Mutating a minibinder against Rhodoferax LolB

The target is the outer-membrane lipoprotein LolB from Rhodoferax.

Target sequence: MWYGKLLLRTHADPANQQGLAQTFNASFELQGNAQTGQLRLSTPLGTTAALVEWTSQEAKLNLPGKTQSFTNLDTLSQQLLGTVVPVAGFFDWLRGIDRPINGWSVDLSEFEQGKIGAHRQHPTPAAELRLLLEQ

Starting binder sequence: MREYELILKGLEALYKDKGLENSYLYVMRKVELEKAVKAPEGSERAKRIIRWVKEVLRQNPEVADGVAEKVKEIQ

Predicted starting complex, target first:
Amino acid sequence: MWYGKLLLRTHADPANQQGLAQTFNASFELQGNAQTGQLRLSTPLGTTAALVEWTSQEAKLNLPGKTQSFTNLDTLSQQLLGTVVPVAGFFDWLRGIDRPINGWSVDLSEFEQGKIGAHRQHPTPAAELRLLLEQ
Amino acid sequence: MREYELILKGLEALYKDKGLENSYLYVMRKVELEKAVKAPEGSERAKRIIRWVKEVLRQNPEVADGVAEKVKEIQ
Repeated sequence: MWYGKLLLRTHADPANQQGLAQTFNASFELQGNAQTGQLRLSTPLGTTAALVEWTSQEAKLNLPGKTQSFTNLDTLSQQLLGTVVPVAGFFDWLRGIDRPINGWSVDLSEFEQGKIGAHRQHPTPAAELRLLLEQ
Repeated sequence: MREYELILKGLEALYKDKGLENSYLYVMRKVELEKAVKAPEGSERAKRIIRWVKEVLRQNPEVADGVAEKVKEIQ
């Protein structure tokens, strides 16, 4: 099980005029593996805002007052975060494995300090992700 | 109308216009602002939520501009 802080920044996408450039911070709790697991996202004030659960067959998103099912984590993350985020790939990065995933490049230069950075330029919108592990 | 009530209404209007009322970014902010609306005016809970929401707007200038425009339309 991993927990810590997450920052996600998405840039404006000129190809999608309905998009909205945003930066958000959350606390995260992640458990399981790429095939079966759970990700909990909480606001910086401590309120659980999203619970993500997956198996090899499906992914479920629980928001306050709403539950949605998805075929997989990629389609779920597109709905939840406005862009595809490779949540299943986090398990490699959290173990210190430098593996590019779906256009994301990872920066593990500060991994010993519990810091993981990742970014994607293509496909658009460009995105940046930062994880700070807490014990 | 209290400041955080205006922010909540502006945020709701902005995200509905974008078709994003089901996104985490909206839900996260709405959940906390709704707590502030229900809290006693001037309470420490309401003050903490307002402070956080203002920081979110500072970090997200495009959202802040959109909320301000929607608030003008309400008033």

Nothing here has been assayed; all structures and effects on binding are a model's predictions.

Round 1. After Ser23Asn + Trp52Tyr, is the binder predicted to bind more or less avidly than the starting design?

Result: More avidly, it seems. This variant becomes the reference, the best design so far, on which further mutations are made. In the binder's third helix, Tyr52 rests against target Pro44 and Leu45 as tryptophan did, but with a smaller ring. Binder Asn23, in a loop, only grazes the target, as serine did. Since the mutations come together, neither can be given the credit.

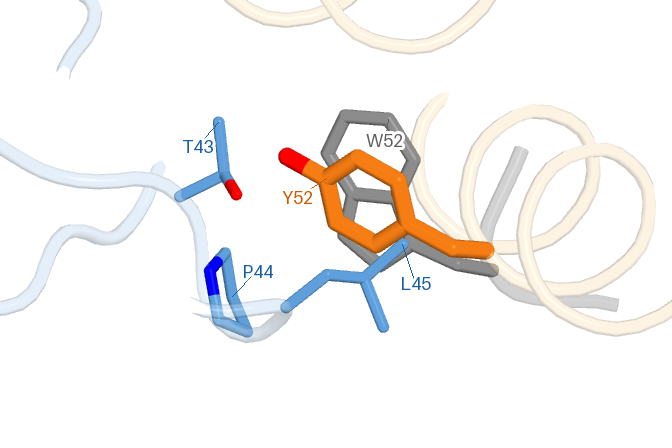
Trp52Tyr beside target Thr43, Pro44 and Leu45, with the old side chain gray, the new one orange and the target's residues blue. These views use one predicted model apiece and draw its polar contacts as dashes; the text counts only contacts that most of the models share.

Round 2. Is the Leu20Val + Glu32His variant worth synthesizing if the goal is tighter binding?

Result: No, it is predicted to bind worse than the reference. In the binder's second helix, His32 still lies against target Thr43 and Leu45 but lacks glutamate's hydrogen bonds to Thr43 and Thr47. The shorter valine in the binder's loop also loses hold of target Leu20. Either loss could be responsible, and neither mutation is kept.

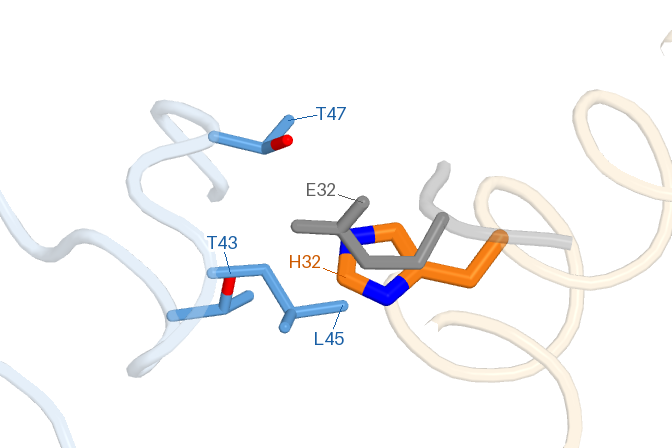
Glu32His beside target Thr43, Leu45 and Thr47.

Round 3. After Lys35Met, how well is this binder expected to bind?

Result: Probably about as well as before, so the reference stays. Met35, in the binder's second helix, touches target Thr47 without lysine's hydrogen bond. Binder Glu32 loses its bond to that threonine too, which suggests that hydrogen bonds to Thr47 are dispensable.

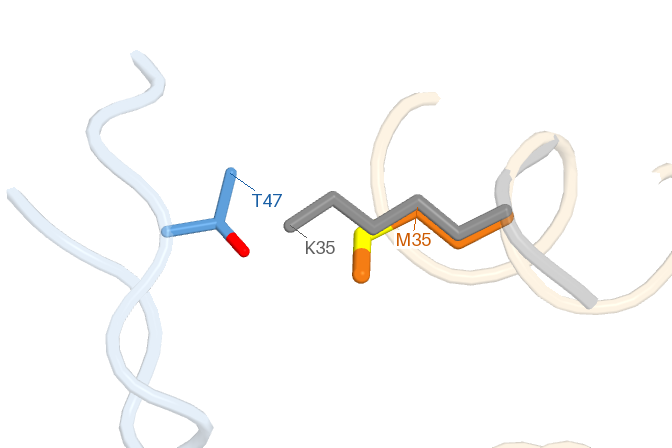
Lys35Met next to target Thr47.

Round 4. Does Glu32Val improve or worsen predicted binding to the target?

Result: It worsens it, and the mutation is dropped. Binder Val32 touches only target Thr43, giving up the contact with Leu45 and both threonine hydrogen bonds. A short, branched hydrocarbon seems to lack the reach and polarity that suit this target loop.

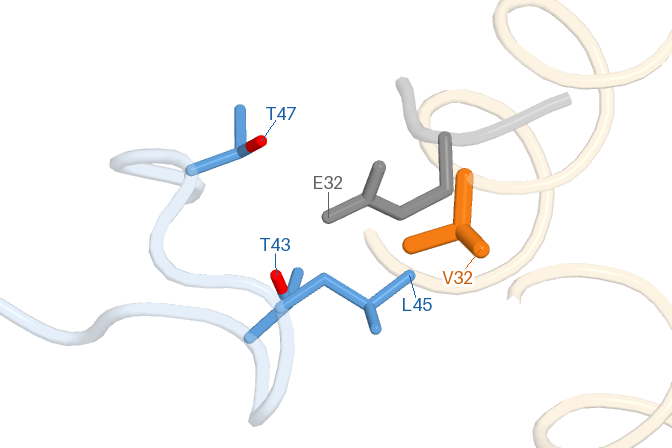
Glu32Val with target Thr43, Leu45 and Thr47.

Round 5. Would the Glu32Met variant be expected to bind less well than the reference?

Result: Yes, weaker binding is predicted, so glutamate stays. Binder Met32 is long enough to meet target Leu45, but it makes no hydrogen bond to Thr43 or Thr47. Length alone apparently cannot replace a carboxylate that accepts bonds from threonine hydroxyls.

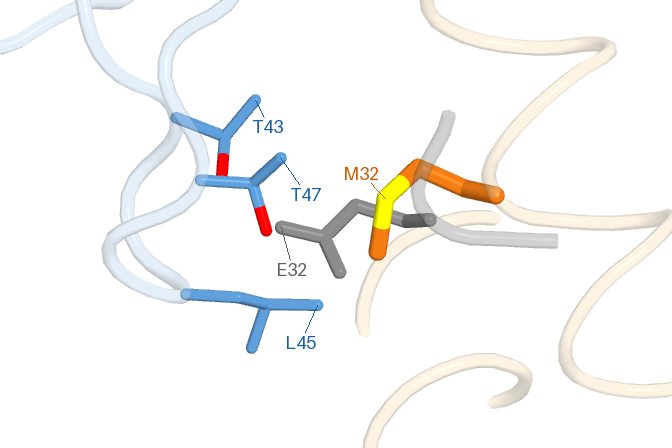
Glu32Met near target Thr43, Leu45 and Thr47.

Round 6. If the binder carried Glu32Ala, would its modelled binding get stronger?

Result: No, it would weaken instead, and the reference stands. Alanine cuts the side chain back to a methyl group, leaving binder position 32 without a lasting target contact. The loss of both packing and hydrogen bonds is the likely cause.

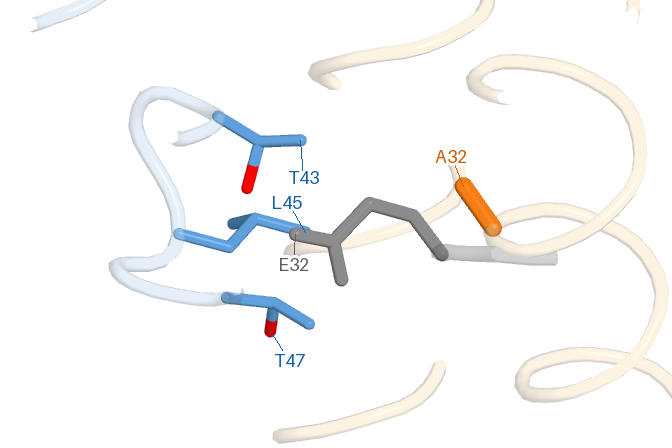
Glu32Ala alongside target Thr43, Leu45 and Thr47.

Round 7. After Lys35Ile, is the binder predicted to bind more or less avidly?

Result: Apparently neither; binding looks unchanged, and lysine stays. Binder Ile35 only brushes target Thr47, and the hydrogen bonds to that residue from binder positions 35 and 32 are again lost. Binder Met28 gains contacts with target Ser42 and Thr43, which may compensate.

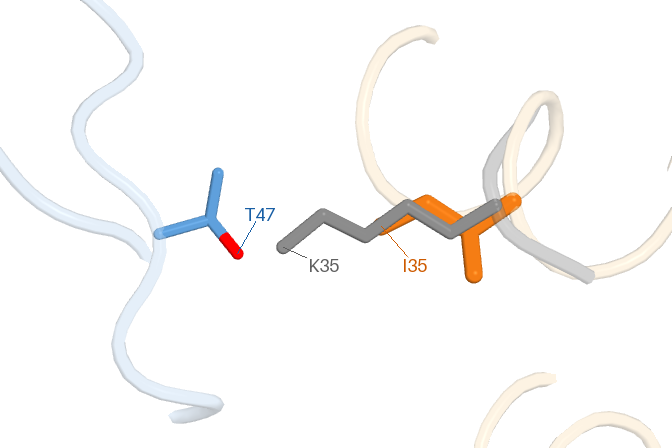
Lys35Ile beside target Thr47.

Round 8. Is the Arg2Asn + Asn22Ser variant worth synthesizing for tighter binding?

Result: Probably not; predicted binding looks unchanged, and the pair is set aside. Binder position 2 has no regular target partner with either residue. In the binder's loop, Ser22 keeps asparagine's hydrogen bonds to target Lys66 and Gln68 and its contact with Gln79, losing only Leu63. A small hydroxyl seems able to do the amide's polar work.

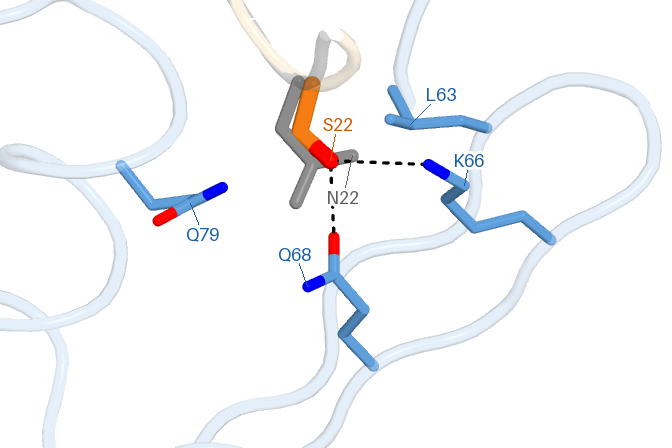
Asn22Ser among target Leu63, Lys66, Gln68 and Gln79.

Round 9. After Tyr15His, how well is this binder expected to bind?

Result: Probably less well than before, so tyrosine stays. Tyr15, in the binder's first helix, leans on target Leu20 and hydrogen-bonds to target Gln22. Histidine is also aromatic and polar, but it sustains neither contact, perhaps because it is shorter.

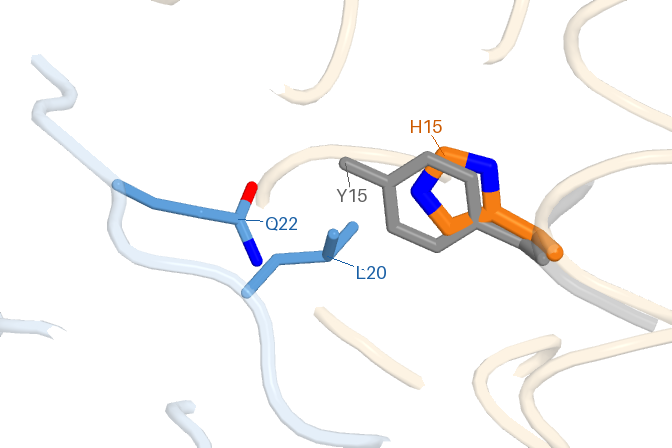
Tyr15His with target Leu20 and Gln22.

Round 10. Does Glu32Ser + Glu62Ala improve or worsen computed binding?

Result: It worsens it, and both mutations are dropped. Binder Ser32, though polar, appears too short to engage the target's threonines. Ala62, in the binder's fourth helix, loses glutamate's hydrogen bond to the backbone of target Ala21. The earlier rounds suggest that the change at position 32 could suffice, so the cost of Glu62Ala is unknown.

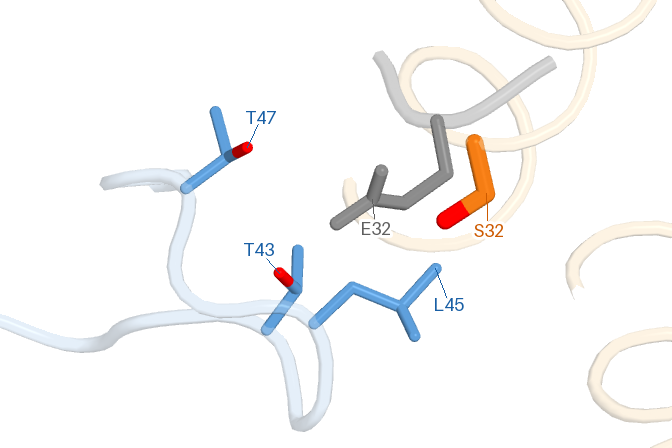
Glu32Ser near target Thr43, Leu45 and Thr47.

Round 11. Would the Tyr15Ala + Asn60Leu variant be predicted to bind less well than the reference?

Result: No, comparable binding is expected, and the reference is retained. Binder Ala15 gives up target Leu20 and Gln22, while Leu60, in a binder loop, gives up asparagine's packing and hydrogen bond with target Thr23. Neither new side chain finds a stable partner. The contacts do not explain why these losses are tolerated.

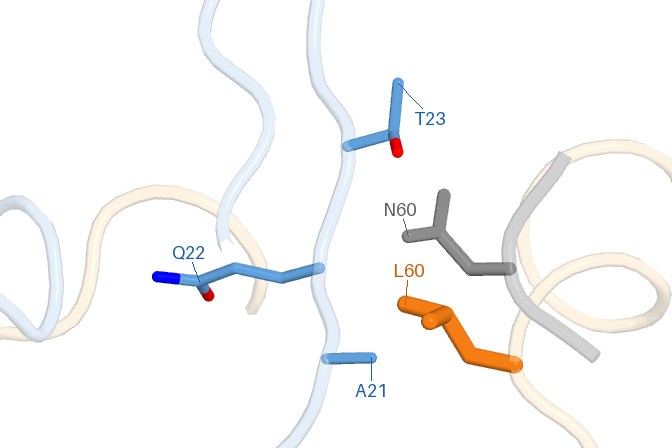
Asn60Leu beside target Ala21, Gln22 and Thr23.

Round 12. If the binder carried Asn60Leu alone, would its predicted binding get stronger?

Result: No, it would weaken, so asparagine stays. Binder Leu60 settles against target Gln22, but its side chain cannot hydrogen-bond to the backbone of Thr23. Binder Glu62 also loses its bond to the backbone of target Ala21. These losses may matter, yet the same leucine is tolerated alongside Tyr15Ala, so its effect seems to depend on context.

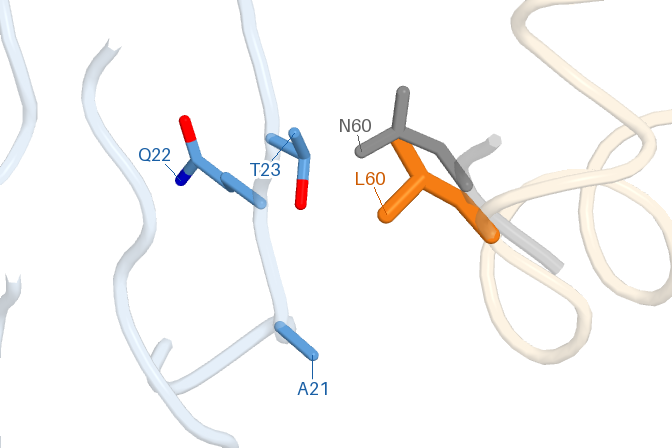
Asn60Leu with target Ala21, Gln22 and Thr23.

Round 13. After Tyr15Ile, is the binder predicted to bind more or less avidly?

Result: Less avidly, it seems, and the reference stands. Binder Ile15 holds neither target Leu20 nor Gln22, and the binder shifts on the target, its own Lys18 and Leu20 also parting from target Leu20. Since alanine is tolerated here in round 11, the missing tyrosine contacts may be only part of the explanation.

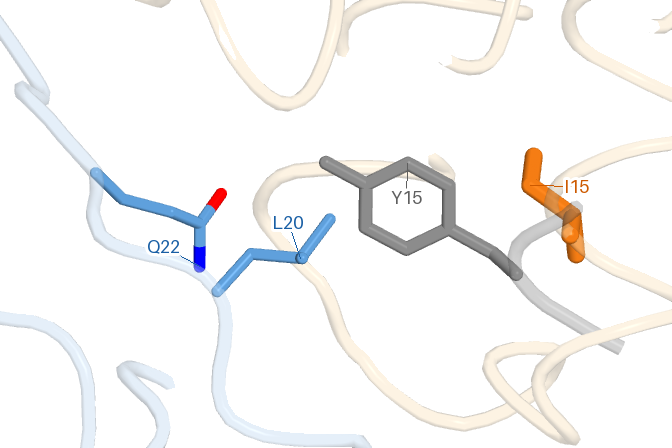
Tyr15Ile near target Leu20 and Gln22.

Round 14. Is the Arg48Lys variant worth synthesizing if tighter binding is the goal?

Result: Probably not; computed binding looks unchanged, and arginine stays. Lys48, in the binder's third helix, sits against target Leu45, which arginine only skims in the reference. Both side chains are long and positively charged, and the firmer contact brings no evident benefit.

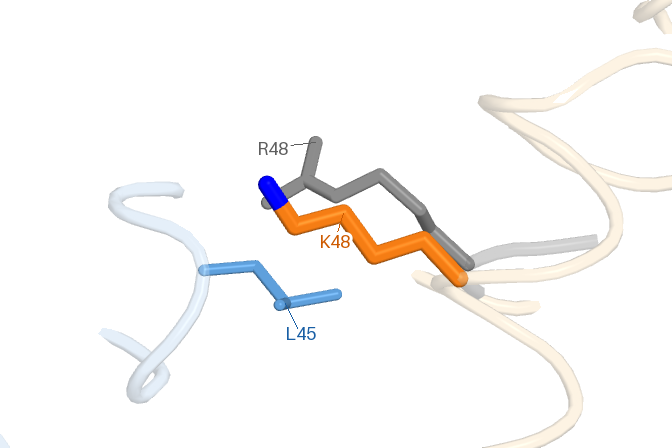
Arg48Lys next to target Leu45.

Round 15. After Asn23Leu, how well is this binder expected to bind?

Result: Probably about as well as before, so the mutation is not kept. Binder Leu23 trades several glancing contacts for nonpolar packing against target Leu81. Other contacts lapse, including that of binder Asn22 with target Leu63, so gains and losses may cancel.

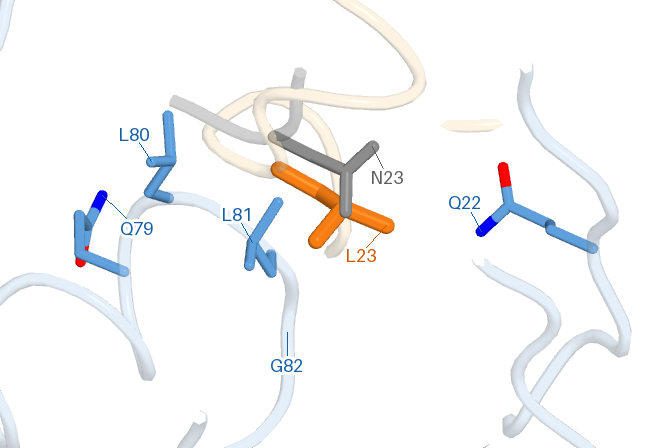
Asn23Leu among target Gln22, Gln79, Leu80, Leu81 and Gly82.

Round 16. Does Tyr52Leu improve or worsen predicted binding?

Result: It improves it, and this variant becomes the reference. Binder Leu52 meets the same target residues as tyrosine, Pro44 and Leu45, and a compact aliphatic side chain may fit that nonpolar patch better. Elsewhere, binder Asn22 gains a hydrogen bond to target Gln79 and binder Met28 reaches target Thr43, though binder Glu62 loses its bond to target Ala21.

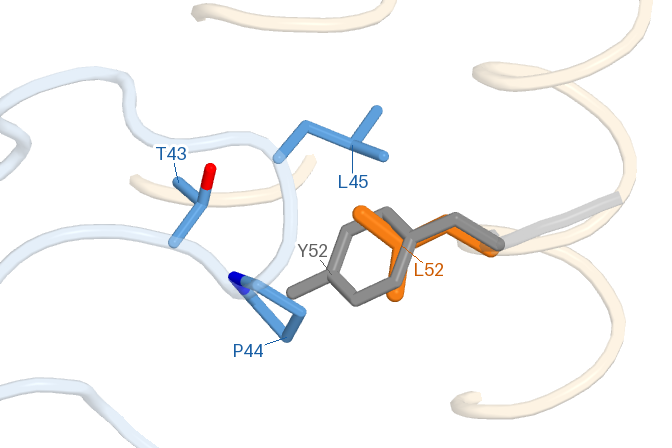
Tyr52Leu beside target Thr43, Pro44 and Leu45.

Round 17. Would the Leu52Lys variant be expected to bind less well than the new reference?

Result: Yes, weaker binding is predicted, so leucine stays. Binder Lys52 still touches target Leu45 but loses Pro44. It also brings a charge to a nonpolar patch, which probably suits it less well than leucine's hydrocarbon.

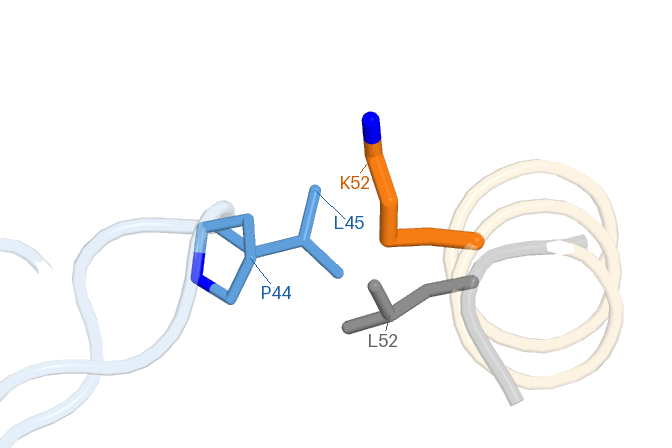
Leu52Lys with target Pro44 and Leu45.

Round 18. If the binder carried Tyr24Leu, would its modelled binding get stronger?

Result: Yes, it is predicted to get much stronger, and this variant becomes the reference. In the binder's second helix, Leu24 keeps tyrosine's contacts with target Phe24, Leu41 and Leu80, along with the backbone-to-backbone hydrogen bond to Leu80. It adds target Leu81 while giving up Ala26, Ala49 and a hydrogen bond to the backbone of Ser42. Binder Met28 now lies against target Phe24 and Ala26, and binder Glu62 regains its bond to target Ala21. Leucine plausibly fits this hydrophobic cluster better and leaves room for the nearby methionine.

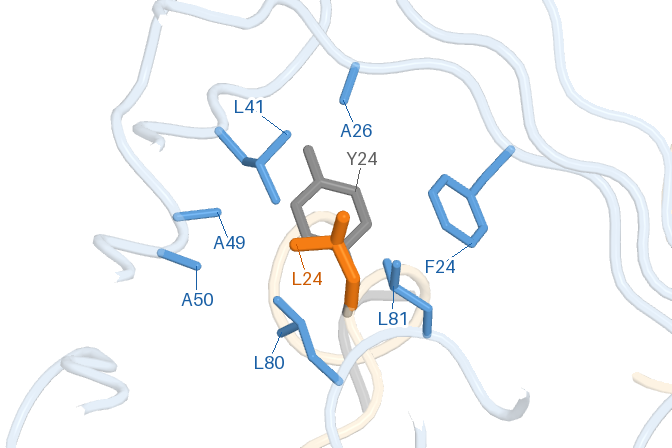
Tyr24Leu among target Phe24, Ala26, Leu41, Ala49, Ala50, Leu80 and Leu81.

Round 19. After Val63Asn, is the binder predicted to bind more or less avidly?

Result: Less avidly, it seems, so valine stays. At this site in the binder's fourth helix, both residues only graze the target around Leu20 and Ala21, so direct contacts explain little. The effect may be indirect: asparagine is a poor helix former, binder Tyr15 loses its bond to target Gln22, and binder Met28 parts from target Phe24.

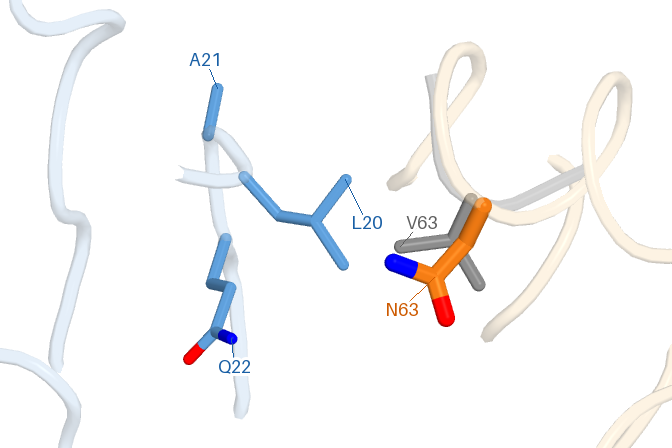
Val63Asn near target Leu20, Ala21 and Gln22.

The best design overall comes from round 18 and carries Ser23Asn + Tyr24Leu + Trp52Leu relative to the start. It is predicted to bind far better than the starting design, and its interface is modelled with confidence.

Final binder sequence: MREYELILKGLEALYKDKGLENNLLYVMRKVELEKAVKAPEGSERAKRIIRLVKEVLRQNPEVADGVAEKVKEIQ

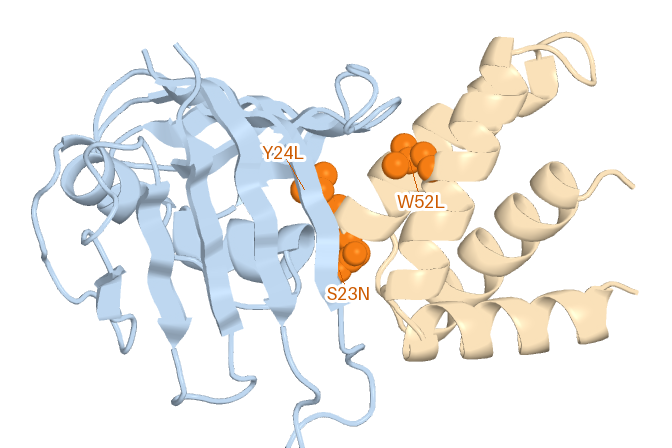
The whole final complex, with the target pale blue, the binder pale orange and the side chains that differ from the start as orange spheres.

Against this target, the predictions favor compact hydrophobic side chains at two sites. Binder position 24 does much better with leucine than tyrosine among target Phe24, Leu41, Leu80 and Leu81, with binder Leu25 and Met28 packing alongside. Binder position 52, by target Pro44 and Leu45, does better with leucine than with tyrosine or a charged lysine.

The predictions also favor glutamate at binder position 32, where it touches target Leu45 and hydrogen-bonds to Thr43 and Thr47. Every variant that replaces it fares worse, whether the substitute is small, nonpolar or histidine. Binder Tyr15, Asn60 and Val63 are best retained along the target stretch from Leu20 to Thr23, since each single mutation tried there weakens predicted binding, although Tyr15Ala + Asn60Leu is neutral. Binder position 22 can bond to target Lys66 and Gln68 as either asparagine or serine, and binder positions 23, 35 and 48 appear to tolerate the alternatives tried.